# Shaping a minibinder against ketosteroid isomerase

The target is ketosteroid isomerase from Actinomycetes.

Target sequence: MPTPTPSAVFEALIHGIATGRRDRLHELYAENAEVRHAFGMVGTTAWHGSDEIREHFASPAAAALQFDVANLVIHRTDDPEVVIGEFDYHALIVATGKRFEVANIVVMRVRDGKIVESRDYHNHLALAHAVGRLPEVVAALG

Starting binder: SERMRELAKKIVKELLEKLKKNITKENAGELLATVPVFQQFGLKKAGISDKDLQEVHELYEKLMKQ

Computed backbone of the complex, before any changes:
Amino acid sequence: MPTPTPSAVFEALIHGIATGRRDRLHELYAENAEVRHAFGMVGTTAWHGSDEIREHFASPAAAALQFDVANLVIHRTDDPEVVIGEFDYHALIVATGKRFEVANIVVMRVRDGKIVESRDYHNHLALAHAVGRLPEVVAALG
Amino acid sequence: SERMRELAKKIVKELLEKLKKNITKENAGELLATVPVFQQFGLKKAGISDKDLQEVHELYEKLMKQ
């Protein structure tokens, strides 16, 4: 198999998320990859290395949500290793049947067919709102 | 972020106690749906282990099959 392009790796990640194949998503990442959620409610959170990334995807907390992905657009950049993807989640909170929609951006560096760095820009406040916890989160932020 | 960690611990503890008092798919589901809001701190710092979450997930699945 030829080495996948950065765009092909991005598409593989998105399809894995949309199909719920959480147990194998870490295989897309390099051993020493870094993933950052830049729009965390209290700042950036990060996972370093394949073990942390595997644990992140395998977390039972992730099963609380099912995602359908729509409107995927992948932009190439002047750096051939870097792509930027825009996509929408149509999310279902499994336990309540509540749905919400959010837009996302991911800036991804791919080297030798593996993700070495990813900055994920997700709307974490939309989830807090959807589960009825946003007022409490806002109060705790001060 | 200390106030957010304290909020996370409080909410998780309340939801776990609610589930222990009344084992229903609704109470298990509420806990499972709420915990990801605080995932960015690491679940252990929010007062719940991966093992505990896995047990709640398995319980929820059993209750859904009834």

Every structure and change in binding described here comes from a computer model that scores predicted interfaces, and none is measured.

## Contacts across the binder's helices

The first design changes the binder's His57, in helix 3, to Phe, and the predicted effect is strongly negative. The histidine only grazes the target's Ala63, yet with phenylalanine the model cannot place the binder reliably. So light a contact does not explain the loss.

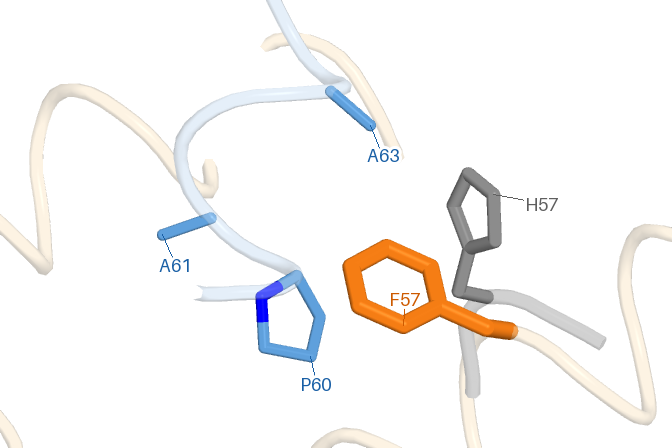
His57 to Phe, overlaid on the earlier pose near target Pro60, Ala61 and Ala63, with the old side chain gray, the new one orange and target residues blue. These views use one predicted model apiece and draw its polar contacts as dashes; the description keeps to bonds found in a majority of the models.

Leu15 to Tyr in helix 1, together with Val37 to Phe in helix 2, is far inferior by the score. Leu15 brushes the target's Arg133, while Val37 rests against its Leu127 and Ala128. No dependable binding position remains, perhaps because a ring is too bulky where valine fits.

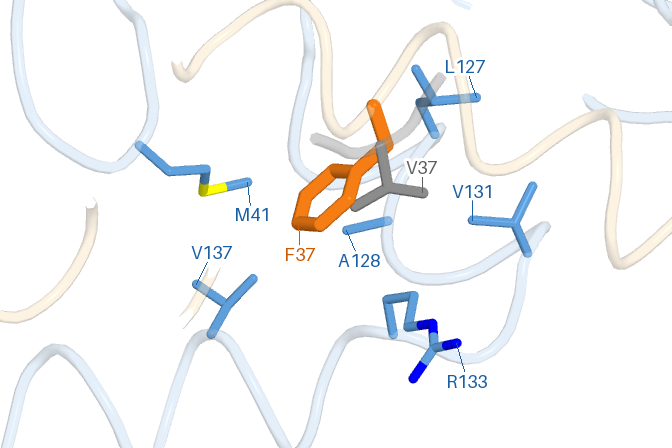
Val37 to Phe, near target Leu127, Ala128 and Val131.

Leu15 to Phe alone is predicted to be damaging, though less severely. The faint contact with the target's Arg133 gives way to an uncertain placement. Both designs with a ring here fall short, possibly because leucine better suits the binder's own packing.

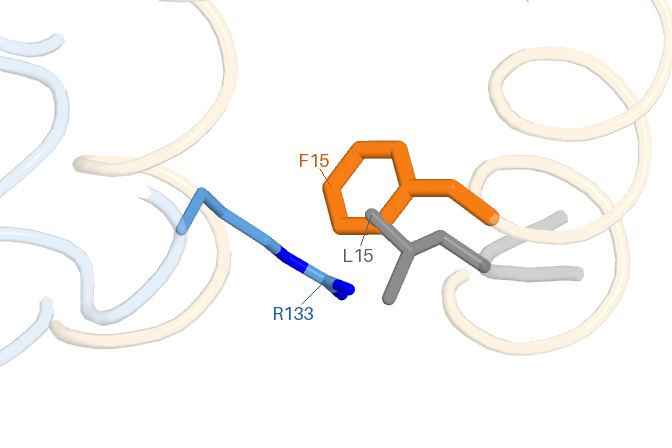
Leu15 to Phe, overlaid on the earlier pose beside target Arg133.

Pairing Arg3 to Lys with His57 to Ala has a large negative predicted effect. Arg3, in helix 1, hydrogen-bonds to the backbone of the target's Ala140, and His57 skims its Ala63. Lysine keeps the charge with less reach, and alanine removes the ring. The complex becomes uncertain, and either replacement could be responsible.

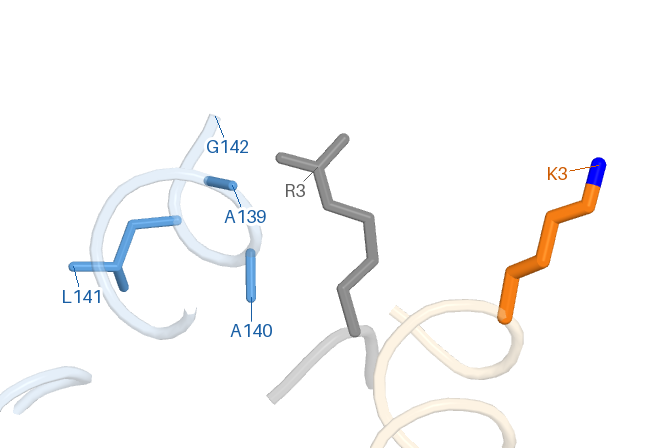
Arg3 to Lys, overlaid on the earlier pose near target Ala139, Ala140 and Gly142.

Val35 to Phe, in helix 2, is predicted to be very damaging. Valine just reaches the target's Ala61, but the larger side chain yields no convincing complex. A light contact evidently need not mean there is room to fill.

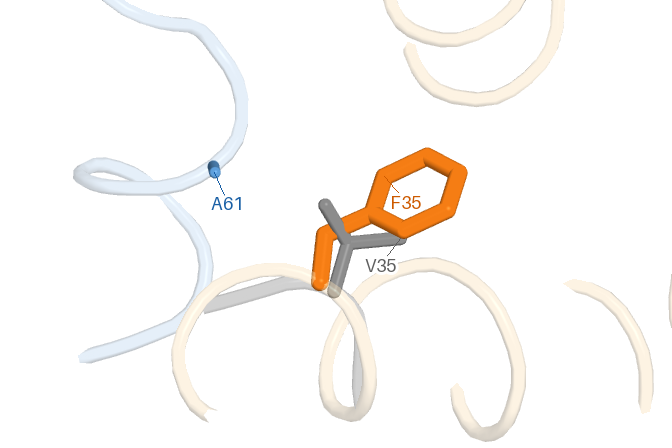
Val35 to Phe, beside target Ala61.

With Leu7 to Met and Gln54 to Asn, the design is much inferior by the score. Leu7 lies against the target's Glu136, Val137 and Ala140, whereas Gln54, in helix 3, hardly meets its Pro60. The binder loses its defined position. Flexible methionine may fit less snugly than leucine, though the pair cannot establish that.

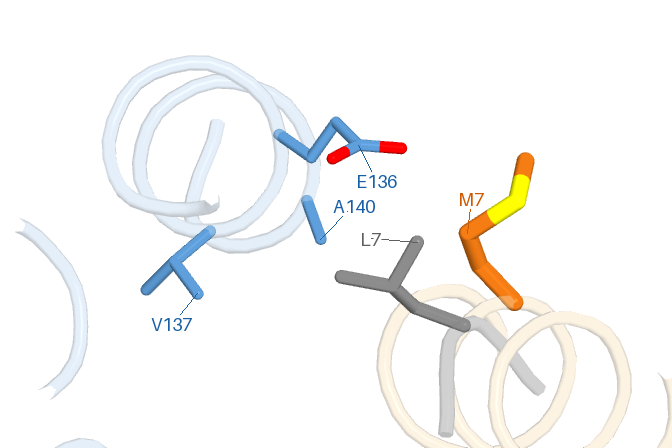
Leu7 to Met, overlaid on the earlier pose near target Glu136, Val137 and Ala140.

For Gln40 to Lys with Gln54 to Phe, the predicted effect is sharply negative. Gln40, in helix 2, leans on the target's Met41 and hydrogen-bonds to its backbone, and Gln54 is marginal to the interface. No reliable arrangement emerges. Lysine cannot accept a hydrogen bond as an amide can and may bury a charge, but the phenylalanine could also matter.

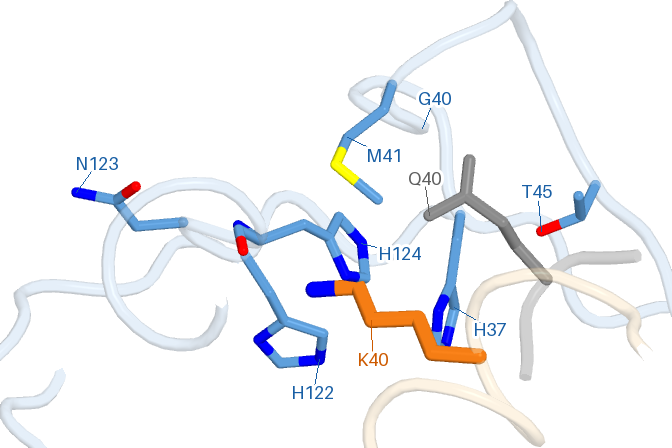
Gln40 to Lys, overlaid on the earlier pose near target His37, Met41 and His124.

Gly29 to Ile and Ala33 to Met, a turn apart in helix 2, are together predicted to be highly damaging. Gly29 grazes the target's Ala95, and Ala33 its Ala64, Ile93 and Val131. With both enlarged, the placement is unresolved, which suggests that small side chains let this helix approach closely.

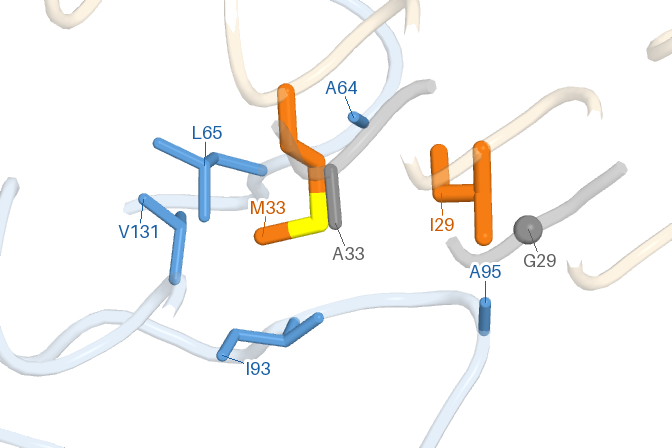
Ala33 to Met and Gly29 to Ile, near target Ala64, Ile93, Ala95 and Val131.

Tyr60 to Gly, in helix 3, leaves the design far inferior by the score. The tyrosine sits against the target's Ala95, and without it the model settles on no clear complex. Glycine removes that packing surface and probably loosens the helix too.

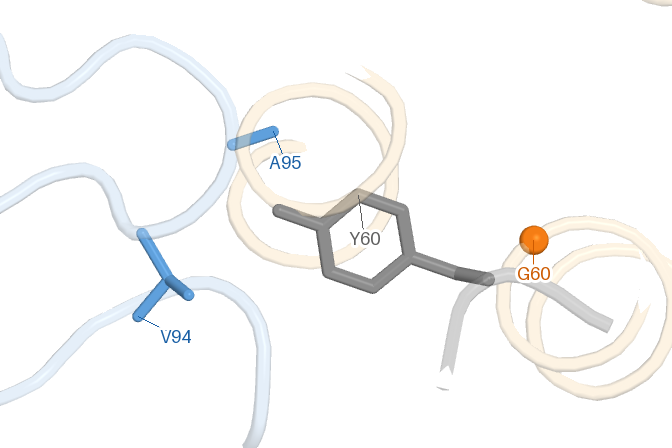
Tyr60 to Gly, overlaid on the earlier pose near target Val94 and Ala95.

## Around the target's His56 to Ala64 stretch

Gln39 to Arg, in helix 2, has a strongly positive predicted effect. Glutamine scarcely reaches the target's His56, whereas arginine hydrogen-bonds to that residue's backbone and lies along Ala61 and Ala62. The binder's His57 also gains packing and a backbone hydrogen bond with the target's Pro60. Arginine's length and hydrogen-bond donors seem well matched to exposed backbone beside small side chains. This becomes the best design so far, and Arg39 is carried forward.

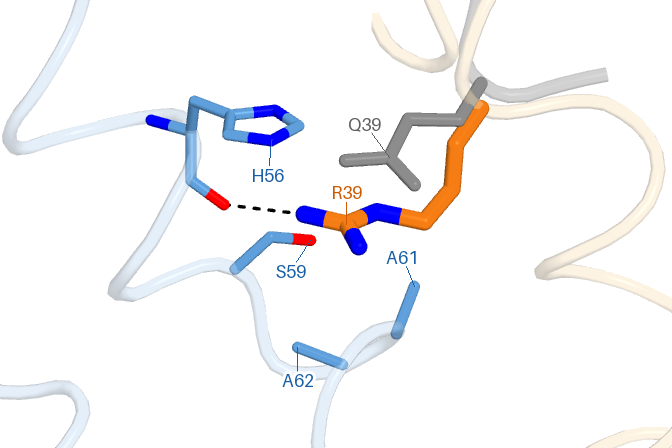
Gln39 to Arg, with target His56, Ser59, Ala61 and Ala62.

On that background, Phe38 to Met is predicted to be severely damaging. Phenylalanine lightly touches the target's Val137, and methionine makes no consistent contact. Helix 1 and the binder's Phe41 gain some packing, but Arg39 loses its hydrogen bond and its hold on the target's Ala61, and Pro36 leaves the target's Ala64. The ring may help position helix 2.

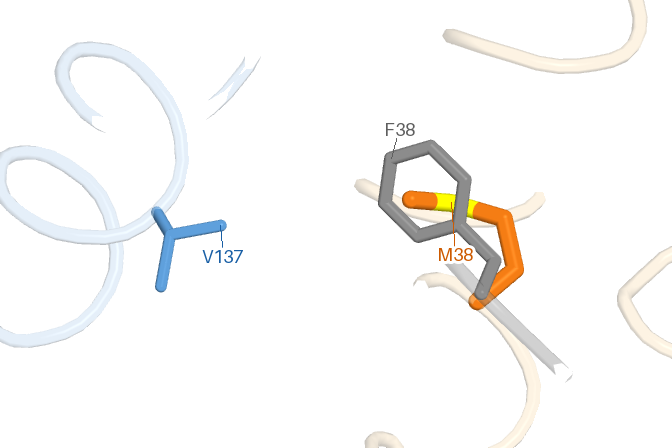
Phe38 to Met, beside target Val137.

Lys44 to Arg combined with His57 to Phe is far inferior by the score to the best design so far. Lys44, in the loop after helix 2, only skims the target's Glu55, while His57 now packs against the target's Pro60 and Ala63. The binding position becomes uncertain. Phenylalanine cannot make histidine's hydrogen bond, and its earlier result alone makes it the likelier cause.

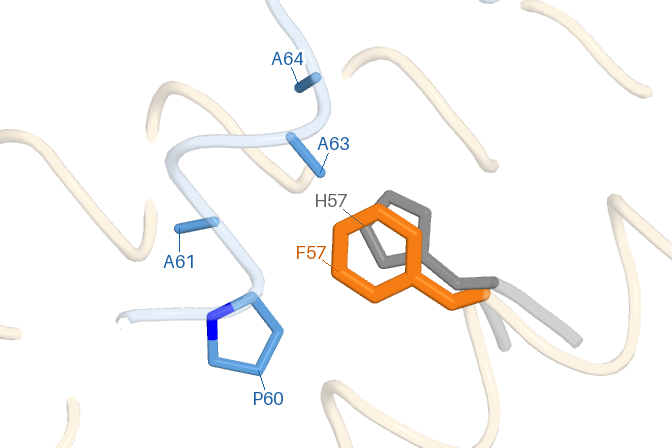
His57 to Phe, overlaid on the earlier pose near target Pro60, Ala61 and Ala63.

## The target's C-terminal region

The predicted effect of Leu7 to Pro with Val37 to Ala is heavily negative. Both original side chains pack here, Leu7 against the target's Glu136, Val137 and Ala140, and Val37 against its Leu127 and Ala128. No stable placement is found. Proline probably disrupts helix 1 and alanine offers less hydrophobic surface, but their effects cannot be separated.

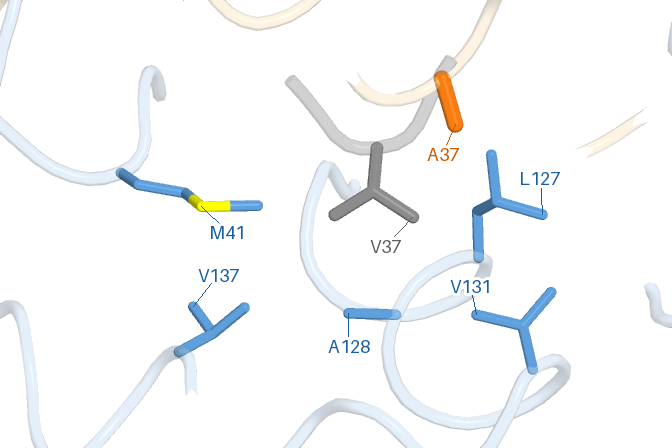
Val37 to Ala, overlaid on the earlier pose near target Leu127, Ala128 and Val131.

## The binder's N-terminus, loop and neighboring helices

Ser1 to Asp with Lys44 to Arg is predicted to be very damaging. Ser1 only brushes the target's Val42, and Lys44 its Glu55, yet the complex is no longer well defined. These slight contacts offer no clear explanation.

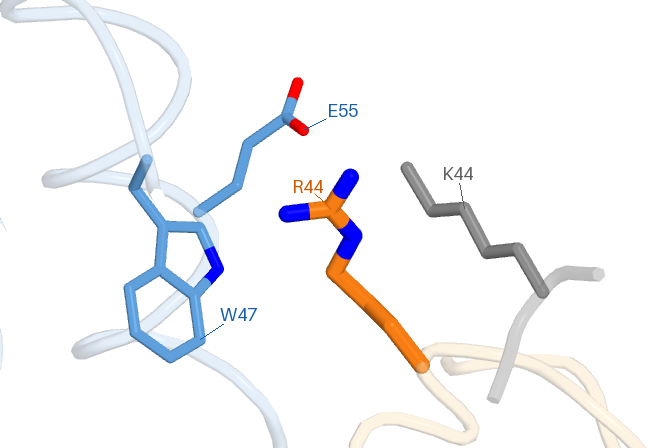
Lys44 to Arg, overlaid on the earlier pose near target Trp47 and Glu55.

Leu53 to Phe, in helix 3, is plainly inferior by the score. Both side chains meet the target's Pro60 and Ala61. With the ring, however, Arg39 and His57 lose their hydrogen bonds, and Arg39 leaves the target's Ala62. Arg3 gains contacts with the target's Ala139 and Ala140, apparently too little to compensate. The extra bulk may push neighboring groups out of reach.

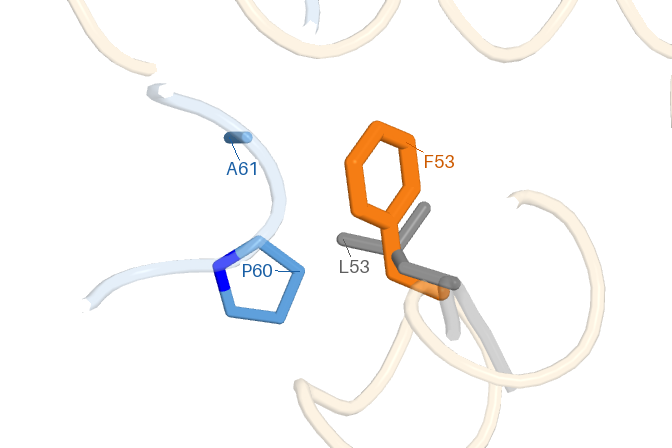
Leu53 to Phe, against target Pro60 and Ala61.

Arg3 to Ser is predicted to be tolerated, with essentially no change. In the best design so far, Arg3 merely grazes the target's Ala140 and Gly142. Serine hydrogen-bonds to the Ala140 backbone, while the binder's His57 loses its contacts with the target's Pro60. A long, charged side chain seems unnecessary here, but the replacement is not kept.

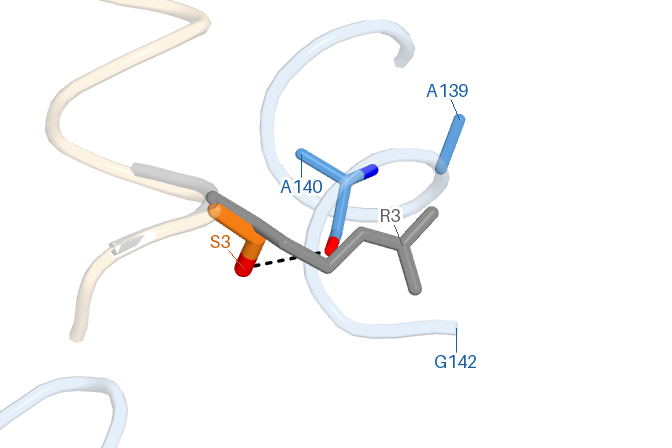
Arg3 to Ser, near target Ala139, Ala140 and Gly142.

Pro36 to Phe with Lys44 to Arg is predicted to be highly advantageous. Proline, in helix 2, packs against the target's Ala64 and Leu127, whereas phenylalanine nestles among its Ala61, Ala62, Leu65 and Phe67, a hydrophobic patch suited to a ring. Where lysine only brushed the target's Glu55, Arg44 forms a salt bridge with Glu52, lies against Trp47 and hydrogen-bonds to the Ala46 backbone.

The binder also shifts. Its Glu14 gains a salt bridge to the target's Arg133, and Arg3 and Met4 add packing. Meanwhile Val37 leaves the target's Ala128, and Arg39 gives up the target's His56 and Ala61. Arg44 has appeared in two poorer designs, so it may depend on this new position, but neither replacement is tested alone. Both are carried forward in the new best design so far.

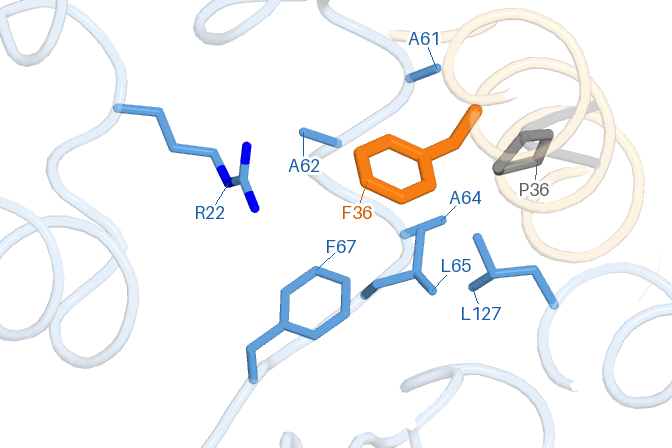
Pro36 to Phe, among target Ala61, Ala62, Leu65 and Phe67.

For Leu43 to Ile, in the loop, the predicted effect is neutral. Isoleucine packs against the target's Val42, which leucine hardly reaches, but the binder's Asp50 comes close to the target's Glu55. Repulsion between these like charges may offset the gain, and Leu43 stays.

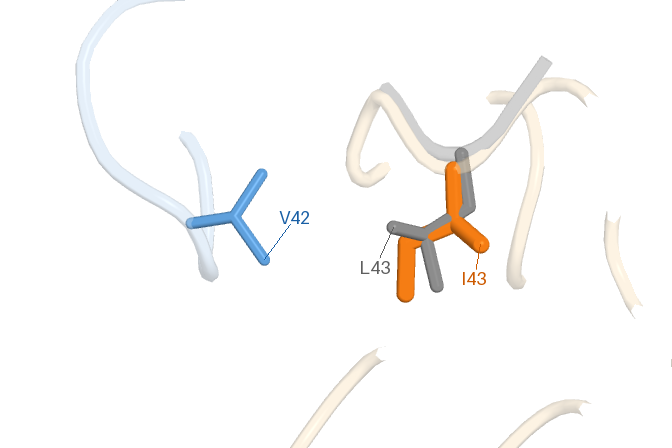
Leu43 to Ile, beside target Val42.

Phe41 to His with Arg44 to Glu is clearly inferior by the score. Phe41, in helix 2, packs against the target's Met41, His124, Ala128 and Val137. The more polar histidine keeps the first two and trades the others for Gly40 and Leu127. Glu44 hydrogen-bonds to the target's Trp47 but cannot form the salt bridge with Glu52. Arg39 also loses a hydrogen bond to the target's Ser59, and Gln40 its packing on the target's Leu127. Either the reduced hydrophobic contact or the reversed charge could explain the decline.

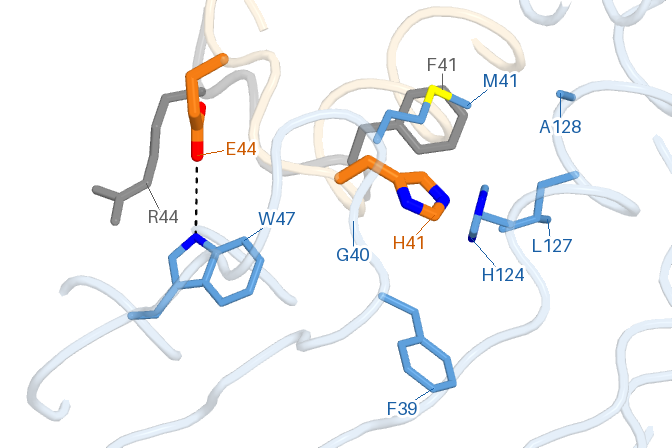
Phe41 to His and Arg44 to Glu, near target Met41, Trp47, His124 and Leu127.

## What the target wants from a binder

The best design overall carries Pro36 to Phe, Gln39 to Arg and Lys44 to Arg. It is far superior to the start by the score, and its interface is predicted with confidence.

Final binder: SERMRELAKKIVKELLEKLKKNITKENAGELLATVFVFRQFGLRKAGISDKDLQEVHELYEKLMKQ

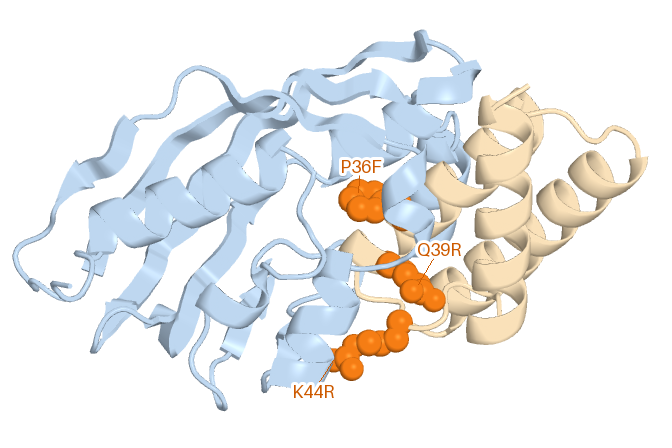
The whole final complex, with the target pale blue, the binder pale orange and the side chains that differ from the start as orange spheres.

The predictions favor a hydrophobic face on helix 2. Phe36 fills the patch at the target's Leu65 and Phe67, Val37 meets its Leu127 and Val131, and Phe38 and Phe41 reach its Val137. Beside this face, they favor long hydrogen-bond donors: Arg39, which now bonds to the target's Ser59, and, alongside Phe36, Arg44 at the target's Trp47 and Glu52.

The flanking helices complete the modelled interface. Nonpolar Met4 and Leu7 cover the target's C-terminal helix, and acidic Glu14 pairs with its Arg133. Leu53 and His57 rest on the target's Pro60, and Tyr60 on its Ala63 and Ala64. Binder positions 3 and 43 allow some variation.

The predictions disfavor phenylalanine at binder positions 15, 35, 53 and 57, and removal of the rings at 38 and 60. Paired replacements argue more tentatively for keeping 29 and 33 small, 40 an amide, 41 hydrophobic and 44 positive, and for keeping proline out of helix 1.